Biochemist: Which surface of the target does the binder cover?

Structural biologist: The target is a bacterial GIY-YIG domain-containing protein, and the antibody Fv covers one strand, the neighbouring helices and the C-terminal tail. All structures and binding changes here come from computational prediction, not laboratory measurement.

Biochemist: The target sequence is: MKEPAIYILTNPSHSTLYIGVTSNLAQRIDQHKKKLCNGFSRKYNCTKLVYFESFETMYEAICREKQLKSGSRKKKIQLIEGLNPNWDDLSTLSLS

The starting Fv is: VH: QVQLQESGPGLVKPSETLSLTCTVSGFSVLFYYLHWVRQAPGKGLEWLGVIGFLGRTRYNTPFTSRLTISVDTSKNQFSLKLSSVTAADTAVYYCAREQTDAFDHWGQGTLVTVSS VL: EIVLTQSPDFQSVTPKEKVTITCRASQSVGSDLHWYQQKPDQSPKLLIKHASTLQSGIPSRFSGSGSGTDFTLTINSLEAEDAATYYCQQSYSYPLTFGQGTKLEIK

The predicted pose of the binder on its target:
Amino acid sequence: MKEPAIYILTNPSHSTLYIGVTSNLAQRIDQHKKKLCNGFSRKYNCTKLVYFESFETMYEAICREKQLKSGSRKKKIQLIEGLNPNWDDLSTLSLS
Amino acid sequence: QVQLQESGPGLVKPSETLSLTCTVSGFSVLFYYLHWVRQAPGKGLEWLGVIGFLGRTRYNTPFTSRLTISVDTSKNQFSLKLSSVTAADTAVYYCAREQTDAFDHWGQGTLVTVSS
Amino acid sequence: EIVLTQSPDFQSVTPKEKVTITCRASQSVGSDLHWYQQKPDQSPKLLIKHASTLQSGIPSRFSGSGSGTDFTLTINSLEAEDAATYYCQQSYSYPLTFGQGTKLEIK
Repeated sequence: MKEPAIYILTNPSHSTLYIGVTSNLAQRIDQHKKKLCNGFSRKYNCTKLVYFESFETMYEAICREKQLKSGSRKKKIQLIEGLNPNWDDLSTLSLS
Repeated sequence: QVQLQESGPGLVKPSETLSLTCTVSGFSVLFYYLHWVRQAPGKGLEWLGVIGFLGRTRYNTPFTSRLTISVDTSKNQFSLKLSSVTAADTAVYYCAREQTDAFDHWGQGTLVTVSS
Repeated sequence: EIVLTQSPDFQSVTPKEKVTITCRASQSVGSDLHWYQQKPDQSPKLLIKHASTLQSGIPSRFSGSGSGTDFTLTINSLEAEDAATYYCQQSYSYPLTFGQGTKLEIK
């Protein structure tokens, strides 16, 4: 089943927040867990997945991505720290 | 289509553990924040807690010592256990999905009565 | 903990009239305030999210406004089917909290 989603990546110091969108969240998390996303990590030094949010359609996910990119850093931090206050790497999530 | 359905015993004895399961379809429990909310007869809505990514939880303050929320990804279910129940725990229990900060889908609710 | 206080607790209203329900937060919640409708023996239903965004499928006679601590739900031309209890809920910080509810009845 496809899982359209947005996700937030950050660097080790948490100074950079990168917002991405995917048509298949499970596949994207698995790729990140296996470190198959080398170009993305190299370019932005963003290796830590700290937040994601799923949608029923890519249209909704893209709309949310645009909203968050135009929004404040404070809002993004609030979303992250809701259930990830320590900014742990969520890519360790086991998919079944 | 998105659906949530609560199930579990409708009668629980005082001091025992209330245990409920929410079975979902149309989405994966792995990728959404999922909540339990209850409503005592004739009363308002009370948020109990949430389970999110990696099985992380937050519980409402009065319940931190008695409440456990867990997820079973293989069955696409999440569950509630409330220990040491009293008559004050008699309520309709709802499971709900969070979408963009709000509860966009709710189960039908199940009444749990705590009585001898 | 953020306490949400709704006003009034109860209101008896004539059809086609405008109804206003308020929700006051004990501290600022920004726009992270949502409204639900609950009819007797039914689950709550999301009406408005983020103070003013109408949920898909909800009639346009419902609207929301406010930010910070003071929020309003408005039903512009009340219909008989709108008899229900209405709750506000904040998602600004844990623990998540609901208002005590506002019961609307039809005269």

Let's number each chain sequentially and mark binder residues VH or VL, leaving the target's unmarked. Each mutant is built on the best design so far, the reference.

Take VH Phe31Ala/VL Tyr92Asn. The phenylalanine lies against Glu3, Leu25, Ala26 and Ile29, the tyrosine against Gln78. How does this mutant fare?

Structural biologist: It is predicted to fare worse, with no reliable binding arrangement. Losing aromatic packing is a plausible cause, though either mutation could be responsible.

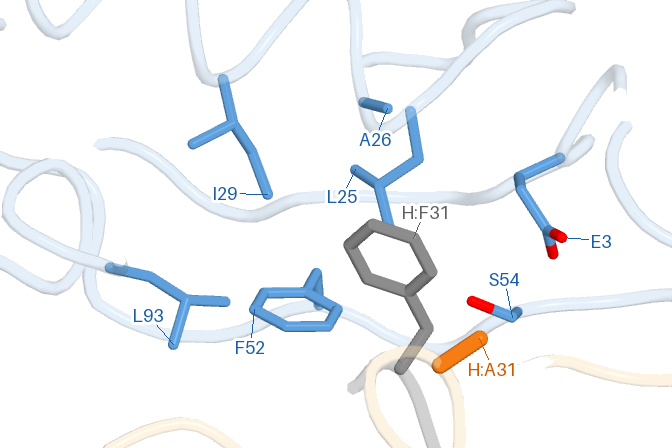
VH Phe31Ala overlaid on the reference pose near Glu3, Leu25 and Ala26, with the old side chain gray, the new orange and target residues blue. The close-ups each come from a single predicted structure, whose polar contacts are dashed; the text counts only contacts that most of the models share.

Biochemist: VL Asp32Asn/Tyr94His changes a salt bridge partner of Lys75 and a ring resting on Gly82. Does it retain less affinity?

Structural biologist: Yes, less is predicted. Its placement is uncertain, so I can only infer that the lost charge, the smaller ring or both matter.

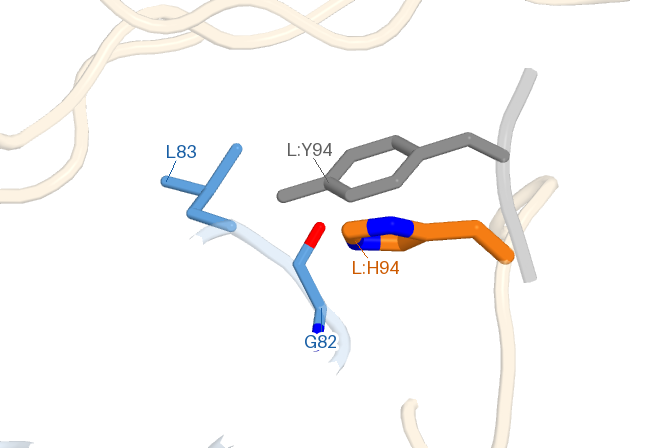
VL Tyr94His beside Gly82 and Leu83.

Biochemist: In VH Leu54Phe/Asp101Asn, the original leucine touches Leu90 and Leu93, and the aspartate pairs with Lys75. Should it bind worse?

Structural biologist: No, it is expected to bind better and becomes the reference. The phenylalanine also reaches Ser94 and Leu95, while the asparagine trades the salt bridge for a hydrogen bond to Arg64. Broader coverage of the greasy tail may help, but the two effects aren't separated.

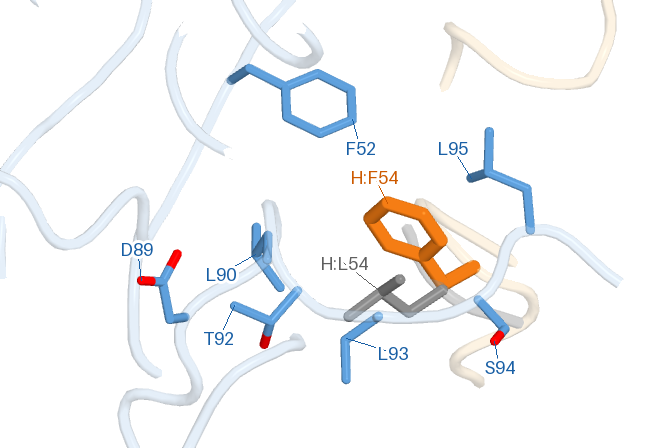
VH Leu54Phe among Leu90, Leu93, Ser94 and Leu95.

Biochemist: VH Phe54Tyr adds a hydroxyl to that ring on the tail. How does it compare?

Structural biologist: About equally in the prediction, so phenylalanine stays. Tyrosine keeps the packing and hydrogen-bonds to the Leu90 backbone, perhaps just repaying the cost of taking its hydroxyl out of water.

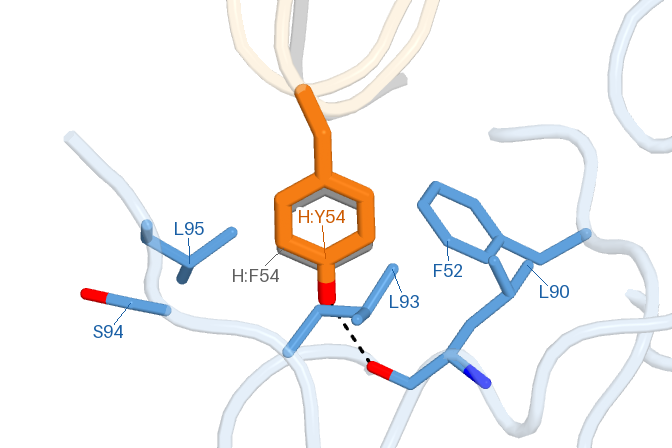
VH Phe54Tyr with Phe52, Leu90 and Leu93.

Biochemist: Consider VH Arg56Val/Arg58Tyr. The first arginine contacts Leu83 and Asn84 and pairs with Asp88; the second hydrogen-bonds to the Gly82 backbone. Is affinity lower?

Structural biologist: Yes, predicted affinity is far lower, and no dependable pose emerges. Valine cannot form the salt bridge, and tyrosine may miss the backbone bond, so the mutant probably loses polar anchoring.

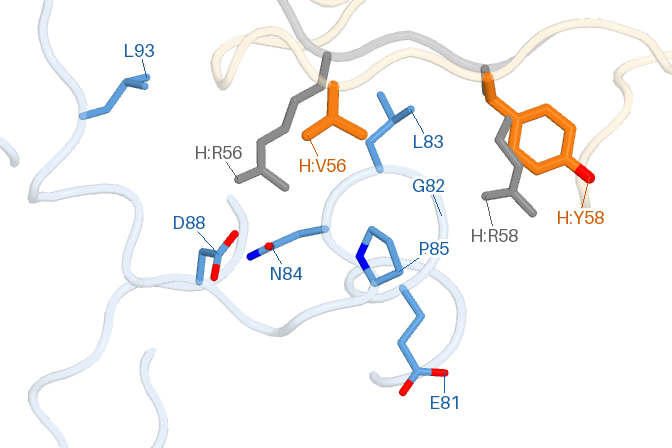
VH Arg56Val/Arg58Tyr near Gly82, Leu83, Asn84 and Asp88.

Biochemist: VH Phe53Leu shrinks a side chain lying against Phe52, Leu83, Asn84 and Leu90. Should binding suffer?

Structural biologist: No, modelled binding improves, and we carry it forward. Leucine keeps all those partners except Asn84. Nearby, VH Phe54 gains Ile29 while leaving Leu93 and Ser94, and VH Gln99 bonds to the Ser54 backbone. The smaller residue may let its neighbours settle better.

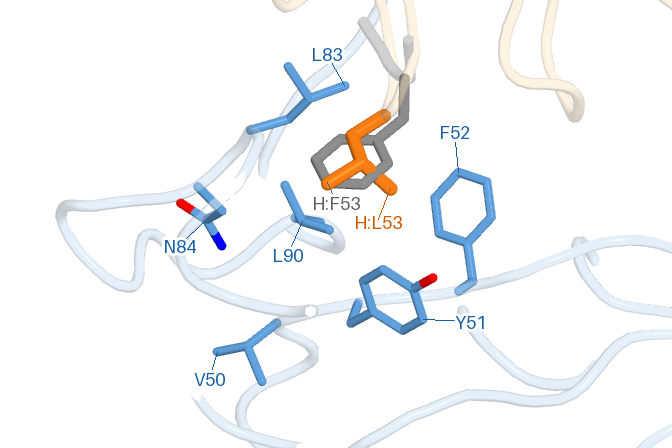
VH Phe53Leu facing Phe52, Leu83 and Leu90.

Biochemist: VH Leu30Glu/Leu53Phe restores that ring and replaces a leucine touching Leu95. How does it do?

Structural biologist: Worse, by prediction. Glutamate finds no stable partner, and the ring touches Phe52 and Leu90 but misses Leu83. Undoing the previous gain probably contributes, and a charge is a poor match for Leu95.

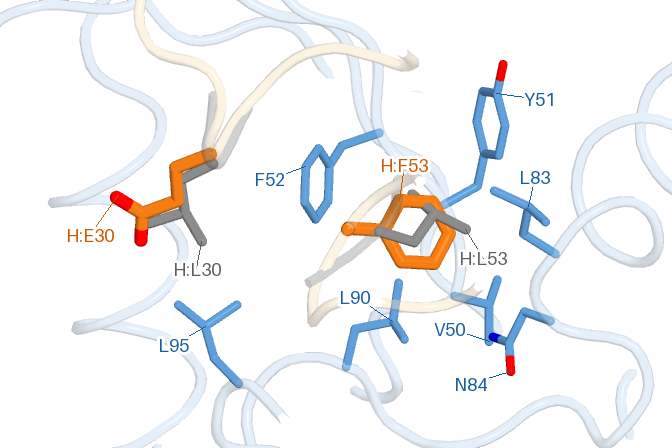
VH Leu30Glu/Leu53Phe with Phe52, Leu83, Leu90 and Leu95.

Biochemist: VH Arg56Lys replaces the arginine now lying along Leu83 and Leu90 and pairing with Asp88. Does it hold less affinity?

Structural biologist: No, it is predicted to hold more, making it the reference. Lysine preserves those contacts and adds Asn84, while VH Phe54 regains Leu93. Its slimmer tip may fit the same charge in more comfortably.

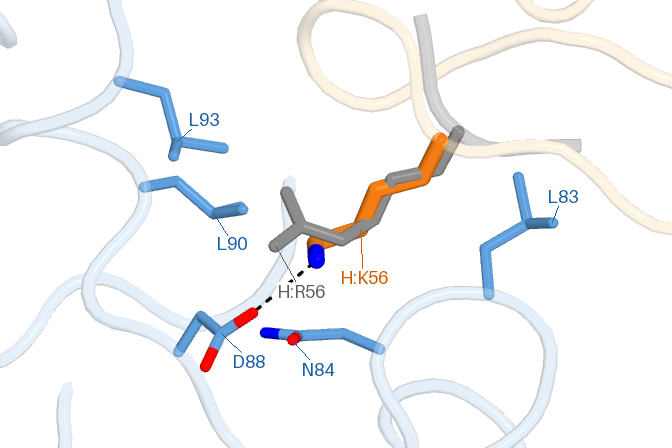
VH Arg56Lys beside Leu83, Asn84, Asp88 and Leu90.

Biochemist: In VH Phe31Asn/Gln99Met, the outgoing ring covers Glu3, Leu25 and Ala26, and the glutamine bonds to the Ser54 backbone and touches Phe55. Should we expect weaker binding?

Structural biologist: Yes, far weaker in the prediction, and the binder shifts. Asparagine hydrogen-bonds to Glu3, Asn24 and the Ala26 backbone; methionine lies along Ser54, Phe55 and Glu56. These contacts apparently cannot replace the ring's packing and the backbone bonds lost by VH Gln99 and VH Tyr33.

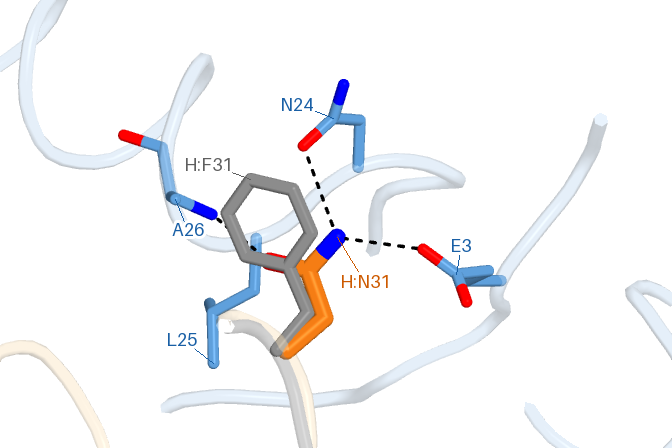
VH Phe31Asn near Glu3, Asn24, Leu25 and Ala26, with the old binder overlaid on the new pose.

Biochemist: How does VH Phe31Tyr fare, changing only the ring over Glu3, Leu25 and Ala26?

Structural biologist: It is computed to fare about equally, so the reference stands. Tyrosine keeps that packing and the backbone hydrogen bond to Ser54, suggesting the ring matters and the hydroxyl adds little.

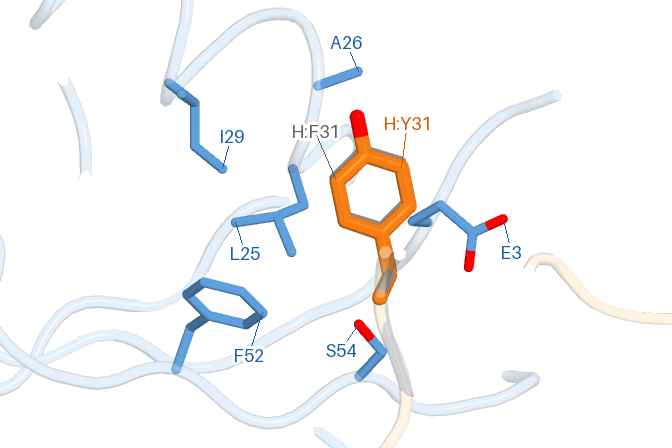
VH Phe31Tyr with Glu3, Leu25, Ala26 and Ser54.

Biochemist: Take VH Asn101Asp/VL Tyr92Arg. The asparagine now just grazes Arg64 and Leu79, while the tyrosine rests on and bonds to Gln78. Does affinity drop?

Structural biologist: Yes, predicted affinity drops. Aspartate forms salt bridges with Arg64 and Lys75 but sits near the negative Glu53, and arginine hardly reaches Gln78. Repulsion, lost packing or both may outweigh the bridges.

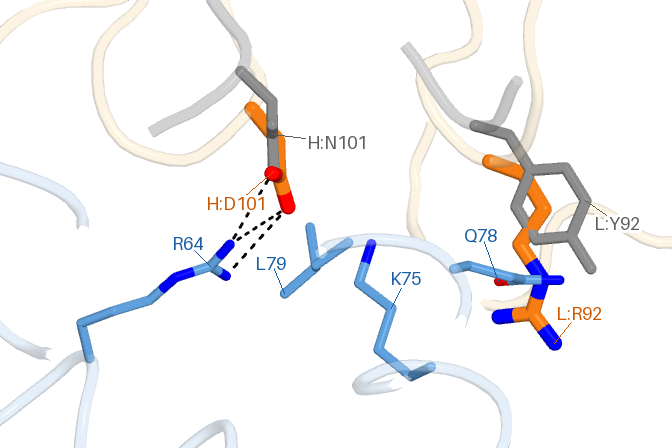
VH Asn101Asp/VL Tyr92Arg near Arg64, Lys75, Gln78 and Leu79.

Biochemist: VH Val50Asn/Leu53Val changes two residues touching Leu83, the leucine also meeting Phe52 and Leu90. Should it bind worse?

Structural biologist: Yes, it is expected to bind far worse, and it cannot be placed reliably. This hydrophobic patch probably tolerates a polar amide, a shortened side chain or their combination poorly.

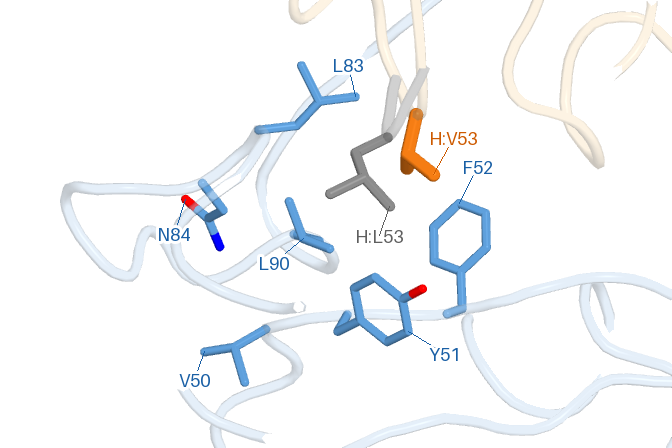
VH Leu53Val overlaid on the reference pose near Phe52, Leu83 and Leu90.

Biochemist: VH Leu30Tyr/Asn101Glu replaces the leucine on Leu95 and the asparagine grazing Arg64 and Leu79. How does that compare?

Structural biologist: It fares better in the prediction and becomes the reference. Tyrosine rests on Leu95 and bonds to its backbone. Glutamate bridges to Arg64 and Lys75 while packing against Arg64 and Leu79. Being longer than aspartate, it may position its charge better, though neither mutation is isolated here.

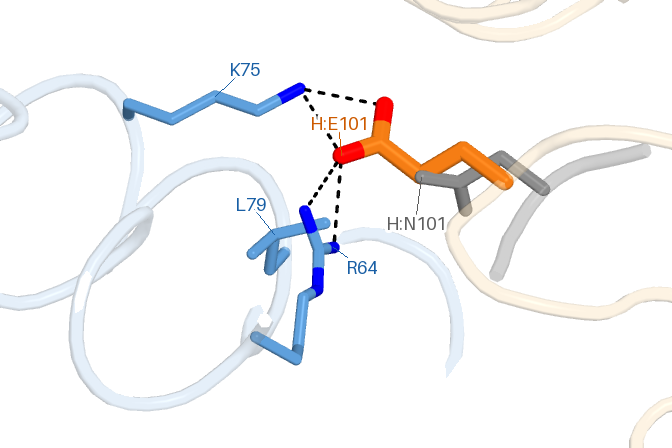
VH Asn101Glu among Arg64, Lys75 and Leu79.

Biochemist: VH Phe31Gln/Gln99Leu changes the ring over Glu3, Leu25 and Ala26 and the glutamine at Ser54 and Phe55. Does it retain less affinity?

Structural biologist: Yes, far less is predicted, with no trustworthy pose. Glutamine lacks the ring's flat surface and leucine's side chain cannot hydrogen-bond, so both sites plausibly lose their matching chemistry.

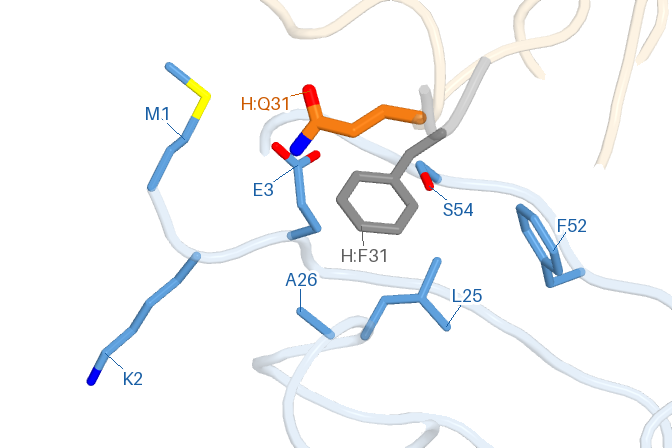
VH Phe31Gln overlaid on the reference pose near Glu3, Leu25 and Ala26.

Biochemist: VL Tyr92Thr replaces a tyrosine that lies on Gln78 and hydrogen-bonds to it and Lys74. Should binding weaken?

Structural biologist: No, modelled binding is about the same, and tyrosine stays. Threonine only brushes Gln78, so the tyrosine's contacts seem dispensable. That points suspicion toward the VH mutations paired earlier with this position, without proving it.

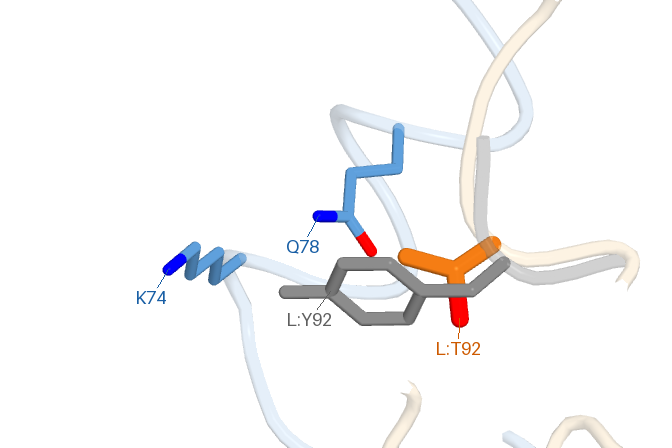
VL Tyr92Thr beside Lys74 and Gln78.

Biochemist: How does VH Tyr30Ile fare, replacing the tyrosine that touches and bonds to Leu95?

Structural biologist: About equally by prediction, leaving the reference unchanged. Isoleucine merely skims Phe52, while VH Phe54 picks up Leu95, perhaps compensating. This hints that VH Glu101 matters more in the earlier pair.

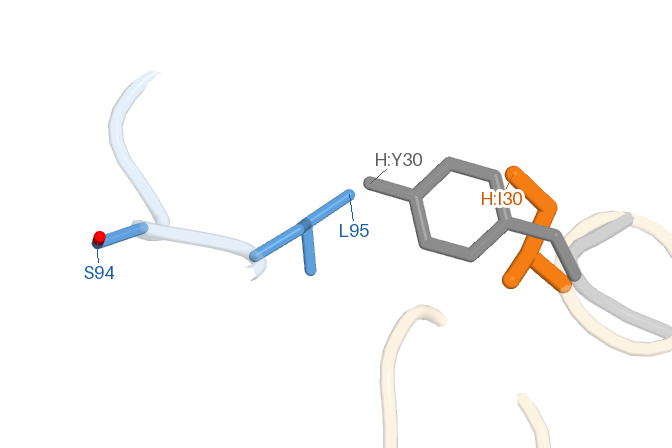
VH Tyr30Ile near Ser94 and Leu95.

Biochemist: Which design ranks best overall?

Structural biologist: The one carrying VH Leu30Tyr/Phe53Leu/Leu54Phe/Arg56Lys/Asp101Glu, with VL unchanged. It is predicted to bind far better than the start, with a confidently modelled interface.

Its sequence is: VH: QVQLQESGPGLVKPSETLSLTCTVSGFSVYFYYLHWVRQAPGKGLEWLGVIGLFGKTRYNTPFTSRLTISVDTSKNQFSLKLSSVTAADTAVYYCAREQTEAFDHWGQGTLVTVSS VL: EIVLTQSPDFQSVTPKEKVTITCRASQSVGSDLHWYQQKPDQSPKLLIKHASTLQSGIPSRFSGSGSGTDFTLTINSLEAEDAATYYCQQSYSYPLTFGQGTKLEIK

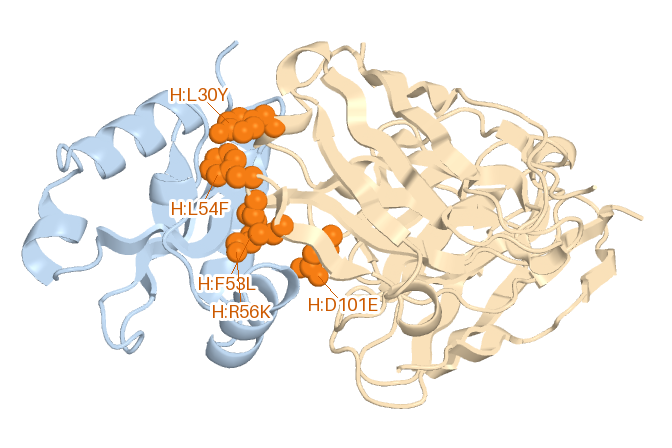
The whole final complex, with the target pale blue, the binder pale orange and side chains that differ from the start as orange spheres.

Biochemist: So what does this target want from a binder?

Structural biologist: The predictions favor hydrophobic packing flanked by matched charges. For the patch around Phe52, Leu83 and Leu90, that means VH Val50, leucine rather than phenylalanine at VH 53, and either phenylalanine or tyrosine at VH 54. Either ring also suits VH 31, over Leu25 and Ala26.

Around that core, they favor lysine over arginine at VH 56, facing Asp88. Paired mutations give less direct support to VH Glu101 between Arg64 and Lys75, VL Asp32 at Lys75, VL Tyr94 on Gly82, and hydrogen bonds to the target's backbone from VH Arg58 and VH Gln99. VH 30 and VL 92 have some latitude, accepting isoleucine and threonine respectively.

The combinations to avoid, on these predictions, strip the ring from VH 31, make the central hydrophobic contacts polar and short, or remove the charged anchors near Gly82 and Asp88.